# Tuning an antibody against ribosomal protein uL22

The target is uL22, a protein of the large subunit of the bacterial ribosome. The binder is an antibody Fv with a heavy chain (HC) and a light chain (LC), each numbered sequentially rather than by an antibody scheme. All structures and outcomes here come from computation, not experiment.

Target sequence: MHAEARLRFYKGSAQKVRLVADTVRGHGIPRALSVLKLTHRRCAHDLEKLVRSAVANLEQKSPGIDAGKLVLKSIWVDQGPSLKRFRAASMGRVFPRLHKYCHVTVQVAEREE

Starting antibody: VH: QVQLVESGGGVVQPGRSLRLSCAASGFFFSFYYMHWVRQTTGKGLEWVAIISYDGNRKYYADSVKGRLTISRDNSKNTLYLQMNSLRVEDTALYYCARPLFGSPGYGRALYIWGQGTMVTVSS VL: DIQMTQSPSTLSASVGDRVTITCRASQSISDYLAWYQQKPGKAPNLLIYKASSLMSGVPSRFSGSGSGTEFTLTISSLQPDDFATYYCQQDYDGFTFGQGTRVEIK

Folding the sequences together gives this model.
Amino acid sequence: MHAEARLRFYKGSAQKVRLVADTVRGHGIPRALSVLKLTHRRCAHDLEKLVRSAVANLEQKSPGIDAGKLVLKSIWVDQGPSLKRFRAASMGRVFPRLHKYCHVTVQVAEREE
Amino acid sequence: QVQLVESGGGVVQPGRSLRLSCAASGFFFSFYYMHWVRQTTGKGLEWVAIISYDGNRKYYADSVKGRLTISRDNSKNTLYLQMNSLRVEDTALYYCARPLFGSPGYGRALYIWGQGTMVTVSS
Amino acid sequence: DIQMTQSPSTLSASVGDRVTITCRASQSISDYLAWYQQKPGKAPNLLIYKASSLMSGVPSRFSGSGSGTEFTLTISSLQPDDFATYYCQQDYDGFTFGQGTRVEIK
Repeated sequence: MHAEARLRFYKGSAQKVRLVADTVRGHGIPRALSVLKLTHRRCAHDLEKLVRSAVANLEQKSPGIDAGKLVLKSIWVDQGPSLKRFRAASMGRVFPRLHKYCHVTVQVAEREE
Repeated sequence: QVQLVESGGGVVQPGRSLRLSCAASGFFFSFYYMHWVRQTTGKGLEWVAIISYDGNRKYYADSVKGRLTISRDNSKNTLYLQMNSLRVEDTALYYCARPLFGSPGYGRALYIWGQGTMVTVSS
Repeated sequence: DIQMTQSPSTLSASVGDRVTITCRASQSISDYLAWYQQKPGKAPNLLIYKASSLMSGVPSRFSGSGSGTEFTLTISSLQPDDFATYYCQQDYDGFTFGQGTRVEIK
């Protein structure tokens, strides 16, 4: 039994989000949520919400399941669009800025014994 | 095994205070919102309070606002109800309860209940 | 507050009877309704959530129906284990229980 949740068009670079995702991939859900809560990065909070959504989706499929026995089976980050933006700089120079987006998918499943 | 065990009930005079505890075991306590519900012969089941999984959001029935305070300690897997300025109408069997779902968007039906702890407020 | 009114308050029935308990809400609650069974000295036991979804382990003779303001719990063929008090509960806006229906041996 498994379920997934997706966060599309997240404002953040795929590389930065992958660094946090890697710290929790494959762990039990209680440990994964604890790690994300203690991680001092903005995307960790958003990934925590995403993991909770995936667990909620599995609970909908199987009411009464023990969330404490679930694992974060997969978490992956796909690169999304990058949008160029410009801001005025001192002395009339223009500096390009990239606004990066990515897509994050989480899958949760029952622990195999 | 999944279990909720209430304690701290007793007989007290009106105007006094009491603190109820609910020890949780056998499930991922900090994933769930938690509830207090009370029961009397005359009024049946009455919802009292709810607290979010992280303890940051708390909601109360109008009959207890300002007098009862819900809290939790996730490191101890324990839910609390601080009861101040108790009235005779607060006399009831107090249950703690865990909802069926971790997300309230799927409804908030109460799946796991404790055995209850009796609070009697009388002169 | 959303008022939940159950009928009847007490119902006498024999084993094998079809039993129907009604719960009315004072305003629409969509399908955010649960049914509980409670036996003396025990905590309530969740039977049905979201008006019609049966909890695992609950016998198939139990069923729930309704939406909006009127809801029904049905026991198709009453068994000795079914003599208990039944409560409905809404969670659409706040949390409100019905007053209960006691099902007794006739």

The site includes helical residues around target P30 and L33, a helical stretch from E48 to Q60, and a loop from P63 to G68.

At the start, HC F28 and F31 in CDR-H1 share target L33 and A67, with F28 also reaching P30 and G68, and F31 reaching R52 and V55. HC Y32 hydrogen-bonds to target E59, while CDR-H3 meets the helix and the beginning of the loop. Each design modifies the running best, initially this antibody.

## Design 1: HC Y53L/G102L

What does leucine do at these CDR-H2 and CDR-H3 positions?

Prediction: The modelled interface deteriorates sharply, and the starting antibody stays.

HC Y53 lies against target R52, and the backbone of HC G102 hydrogen-bonds to target E59. The variant has no reliable placement. Leucine lacks a flat ring to lay against arginine and may crowd the space that glycine leaves open, so either change could be responsible.

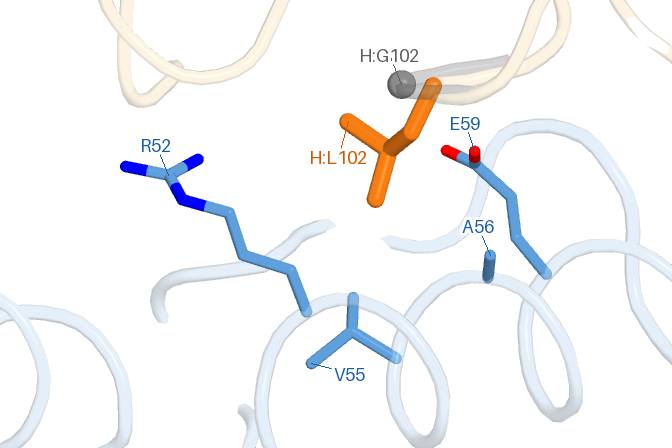
HC G102L near target R52, V55, A56 and E59, with the old side chain gray, the new one orange and target residues blue. Only one of the repeated predictions is pictured each time, with dashes for its possible hydrogen bonds; the discussion ignores those that don't recur across predictions.

## Design 2: HC Y53W/L100N

How does a larger CDR-H2 ring fare alongside a polar CDR-H3 residue?

Prediction: The pair is predicted to impair binding severely and is dropped.

Originally HC Y53 meets target R52 and HC L100 meets target P63, but the new complex is too uncertain to read. Tryptophan may be too bulky, or asparagine may be a poor partner for proline's nonpolar ring.

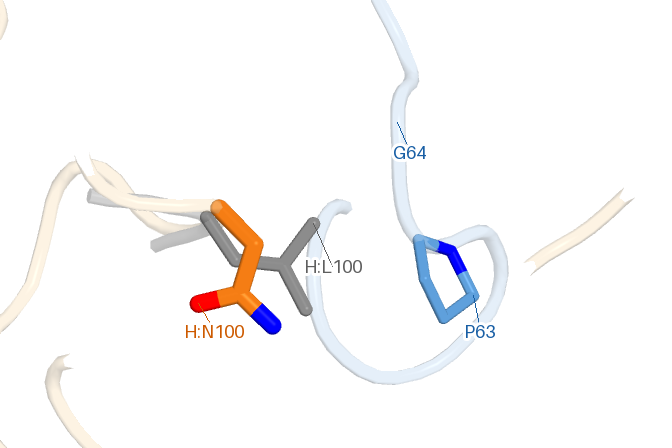
HC L100N beside target P63 and G64.

## Design 3: HC Y106S and LC Y49F

What follows from trimming one tyrosine in CDR-H3 and another in the LC framework?

Prediction: The modelled interface improves, making this the running best.

HC Y106 rests on target A56 and Q60 and hydrogen-bonds to N57. Serine trades these for a hydrogen bond to Q60. LC F49 keeps the tyrosine's contact with target P63, which suggests the ring is enough there. A small polar residue may fit more easily beside Q60, but the contacts do not clearly explain the gain.

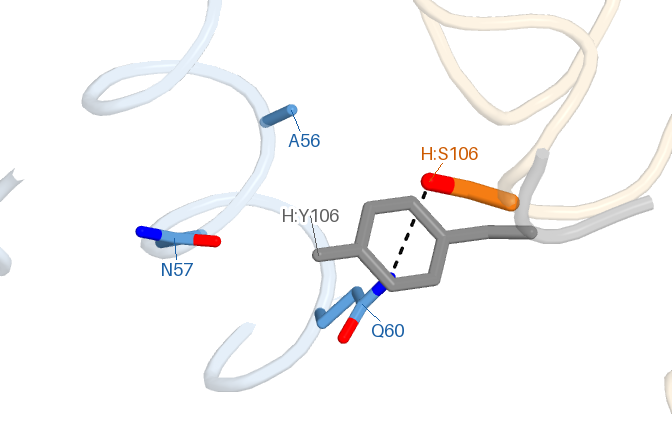
HC Y106S with target A56, N57 and Q60.

## Design 4: HC L100M/F101I

What happens when neighbouring hydrophobic residues in CDR-H3 change shape?

Prediction: These changes are predicted to improve binding, and both carry forward.

HC position 100 moves from target P63 to E59. HC F101 covered target E59, Q60 and P63, whereas I101 sits against A56 and E59 and hydrogen-bonds to E59 through its backbone. The aliphatic pair may nestle better against alanine and the carbon stem of glutamate.

Elsewhere, HC F31 gains a backbone hydrogen bond to target R52. LC M55 now contacts target P63, and LC S56 hydrogen-bonds to that proline's backbone. HC F28 loses target A67, and HC Y32 loses its bond to E59.

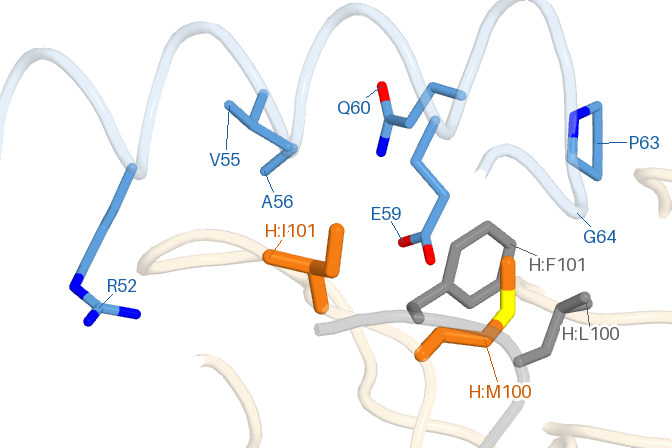
HC L100M/F101I among target V55, A56, E59, Q60 and P63.

## Design 5: HC F28V/Y53I

Can branched side chains stand in for rings in CDR-H1 and CDR-H2?

Prediction: A large deterioration of the modelled interface leaves design 4 as the running best.

HC F28 covers target P30 and G68, and HC Y53 lies on R52. With both rings gone, no dependable binding arrangement emerges. Valine and isoleucine remain hydrophobic but may lack the reach and flat faces these surfaces suit.

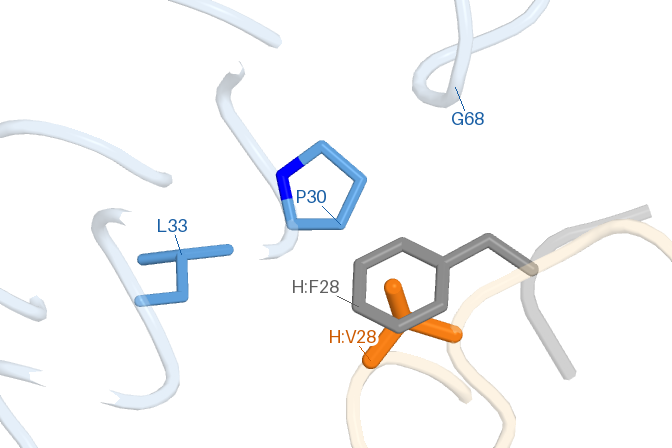
HC F28V near target P30, L33 and G68.

## Design 6: HC F28V/M100D

What if that valine is paired with an acidic residue in CDR-H3?

Prediction: Binding is predicted to be greatly impaired, so neither change is kept.

The model cannot settle on a position for the antibody. Besides shortening the side chain over target P30 and G68, this design puts aspartate where HC M100 leans on target E59. Repulsion between the acids is plausible, though valine could account for the loss too.

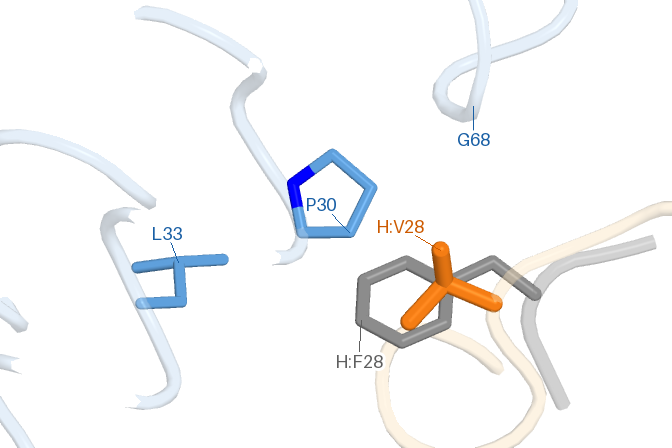
HC F28V with target P30, L33 and G68 around it.

## Design 7: HC F28Y/G102K

What comes of adding a hydroxyl to CDR-H1 and a positive charge to CDR-H3?

Prediction: The modelled interface deteriorates, and design 4 remains the running best.

HC Y28 retains target P30 and G68 and adds A67. HC K102 loses glycine's backbone bond to target E59 and only grazes A56. Lysine might seem a natural partner for glutamate, yet no salt bridge appears. The lost bond is the likelier cause, although neither change is tested alone.

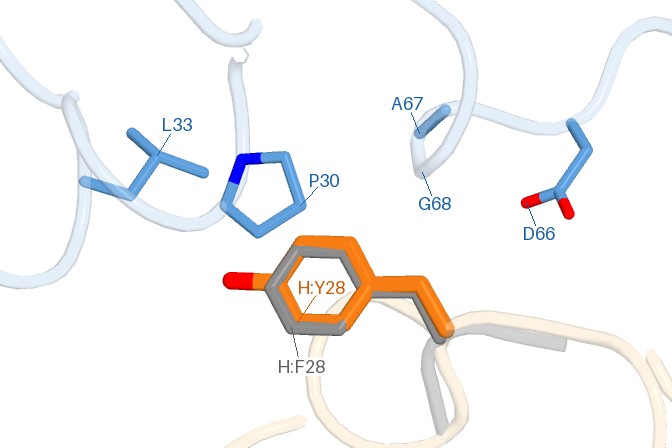
HC F28Y beside target P30, A67 and G68.

## Design 8: HC Y32R/I101L

How do arginine in CDR-H1 and an isomer swap in CDR-H3 work together?

Prediction: They are predicted to impair binding heavily and are set aside.

HC Y32 only brushes target I65 and A67, while HC I101 lies on A56 and E59 with a backbone bond to E59. The variant's docking is unresolved. Arginine may be unwelcome beside the nonpolar loop residues, and leucine's different branching may disturb CDR-H3.

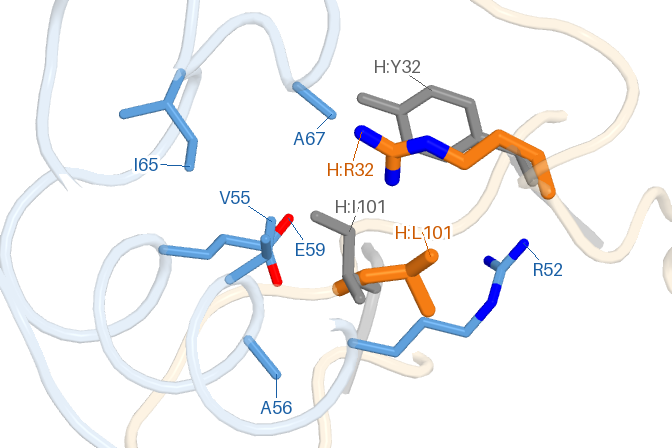
HC Y32R/I101L laid onto the earlier design's pose, near target A56, E59, I65 and A67.

## Design 9: HC G26L and LC S56I

What do larger hydrophobic residues bring to CDR-H1 and CDR-L2?

Prediction: The modelled interface improves, and the running best takes on both changes.

HC L26 skims target D66, just as glycine did. LC I56 exchanges serine's hydrogen bond to the backbone of target P63 for packing against that residue. Covering proline with a nonpolar side chain is the more visible explanation, but a contribution from HC L26 cannot be excluded.

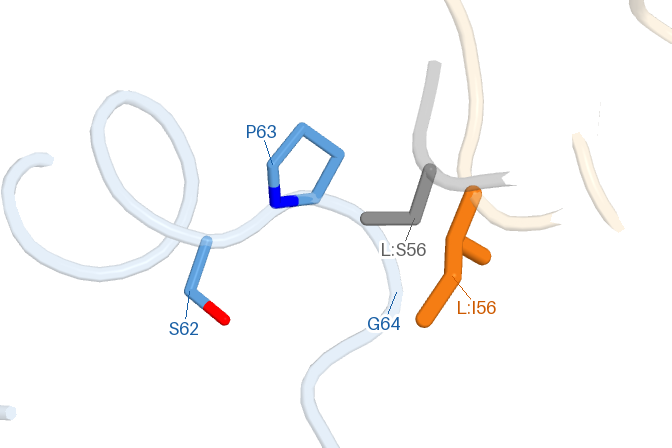
LC S56I next to target S62, P63 and G64.

## Design 10: HC F28H/S30M

How does CDR-H1 respond to histidine and methionine?

Prediction: Binding is predicted to be much weaker, so design 9 stays.

HC F28 sits on target P30 and G68, and HC S30 has only glancing contact with R52. No trustworthy complex is obtained for the variant. Histidine's smaller, more polar ring may cover the proline poorly, or methionine may crowd the arginine.

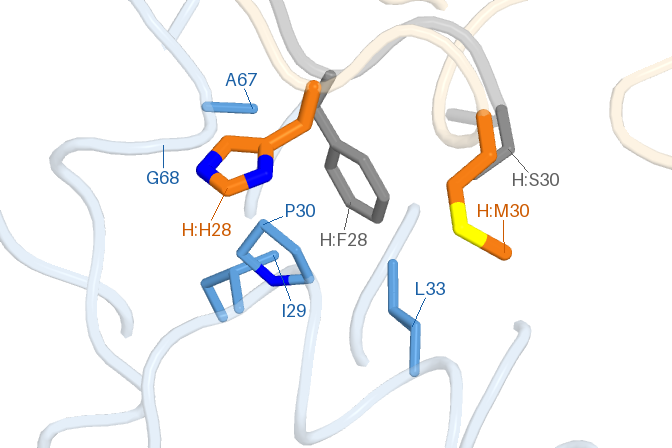
HC F28H/S30M near target I29, P30, L33, A67 and G68.

## Design 11: HC G102F/P104V

What is the effect of replacing a glycine and a proline in CDR-H3?

Prediction: The modelled interface deteriorates substantially, and the pair is discarded.

HC F102 loses the backbone bond to target E59 and scarcely reaches A56, as lysine did. HC V104 gives up proline's faint contact with target S53. Glycine permits unusual backbone angles and proline restricts them, so the originals may shape the loop that presents this bond.

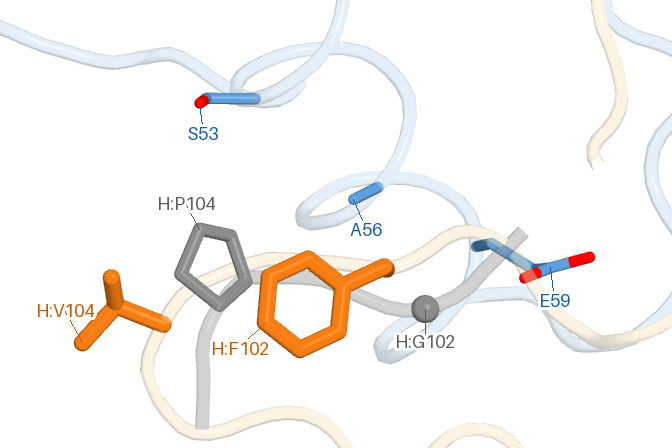
HC G102F/P104V facing target S53, A56 and E59.

## Design 12: HC M100H and LC I56M

What happens when CDR-H3 gives up a methionine and CDR-L2 gains one?

Prediction: These changes are predicted to impair binding markedly, leaving the running best unchanged.

Packing against target E59 fades to a light touch with HC H100. LC M56 only grazes target S62 and P63, where isoleucine sat firmly on the proline. HC I101 also loses its backbone bond to E59.

There are gains: HC F28 reaches target L33, HC Y32 bonds to E59, and HC I101 meets Q60. Apparently these cannot offset the looser fit at E59 and P63.

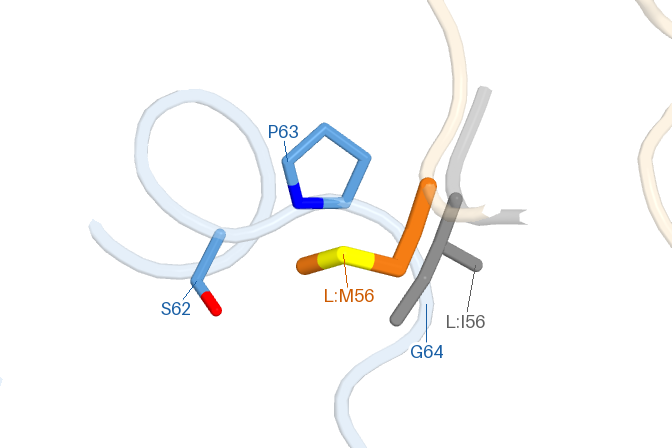
LC I56M alongside target S62, P63 and G64.

## Design 13: HC I101L/S103V

How does the leucine swap fare with a nearby valine in CDR-H3?

Prediction: The modelled interface deteriorates, and design 9 is retained.

HC L101 keeps target A56, E59 and the backbone bond, but trades I65 for V55. HC position 103 shifts its marginal contact from target A56 and N57 to Q60. Between them, HC G102 loses its bond to E59, suggesting that one or both changes nudge the loop out of position.

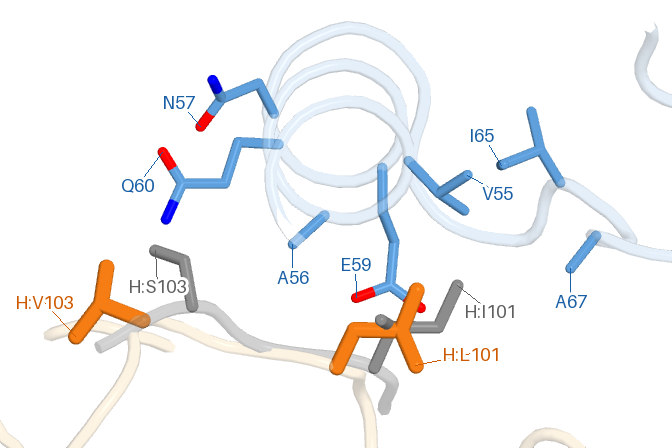
HC I101L/S103V among target V55, A56, N57, E59, Q60 and I65.

## Design 14: HC P104L/S106P

What if the proline moves along CDR-H3, leaving leucine behind?

Prediction: This is predicted to impair binding, and neither change is adopted.

HC P104 and S106 lightly touch target S53 and Q60, respectively, and neither replacement holds a lasting contact. Such small losses explain little, so an altered loop shape may be the cause.

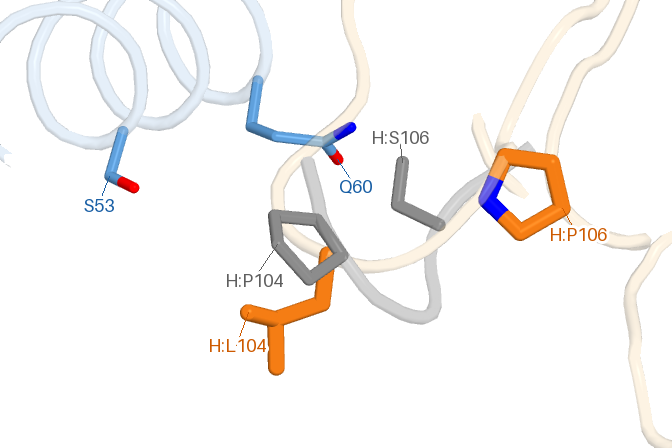
HC P104L/S106P near target S53 and Q60.

## The resulting antibody

Design 9 is the best overall, carrying HC G26L/L100M/F101I/Y106S and LC Y49F/S56I. It is predicted to bind far better than the start, with moderate confidence in the modelled interface.

Final sequence: VH: QVQLVESGGGVVQPGRSLRLSCAASLFFFSFYYMHWVRQTTGKGLEWVAIISYDGNRKYYADSVKGRLTISRDNSKNTLYLQMNSLRVEDTALYYCARPMIGSPGSGRALYIWGQGTMVTVSS VL: DIQMTQSPSTLSASVGDRVTITCRASQSISDYLAWYQQKPGKAPNLLIFKASSLMIGVPSRFSGSGSGTEFTLTISSLQPDDFATYYCQQDYDGFTFGQGTRVEIK

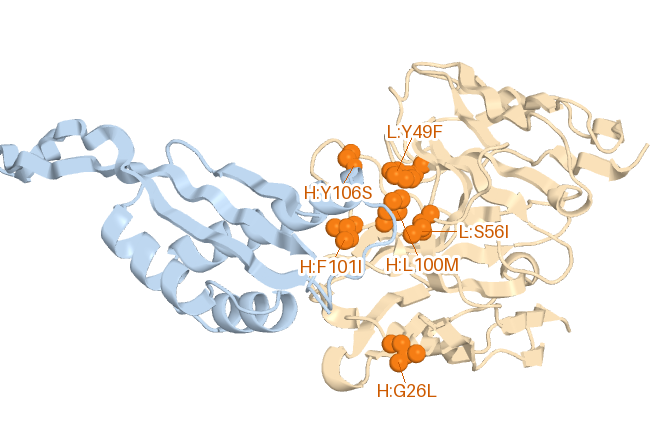
The whole final complex, with the target pale blue, the antibody pale orange and side chains that differ from the start as orange spheres.

## What this target wants from a binder

Because the changes came in pairs, these single-position preferences are inferences.

Along the helix, the predictions favor aliphatic HC M100 and I101 against target E59, with I101 also covering A56 and I65. Backbone hydrogen bonds from HC I101 and G102 to E59 appear central. Glycine at HC 102, proline at 104 and a small serine at 106 may support that arrangement.

Around target P30, L33, R52 and A67, the predictions favor keeping the rings of HC F28, F31, Y32 and Y53, although F31 was never varied. At the loop, they favor nonpolar cover of target P63 by LC F49, M55 and I56, with HC Y111 against G64.

The predictions argue against polar or acidic residues at HC 100, leucine at 101, large side chains at 102, and replacing HC F28, Y53 or P104.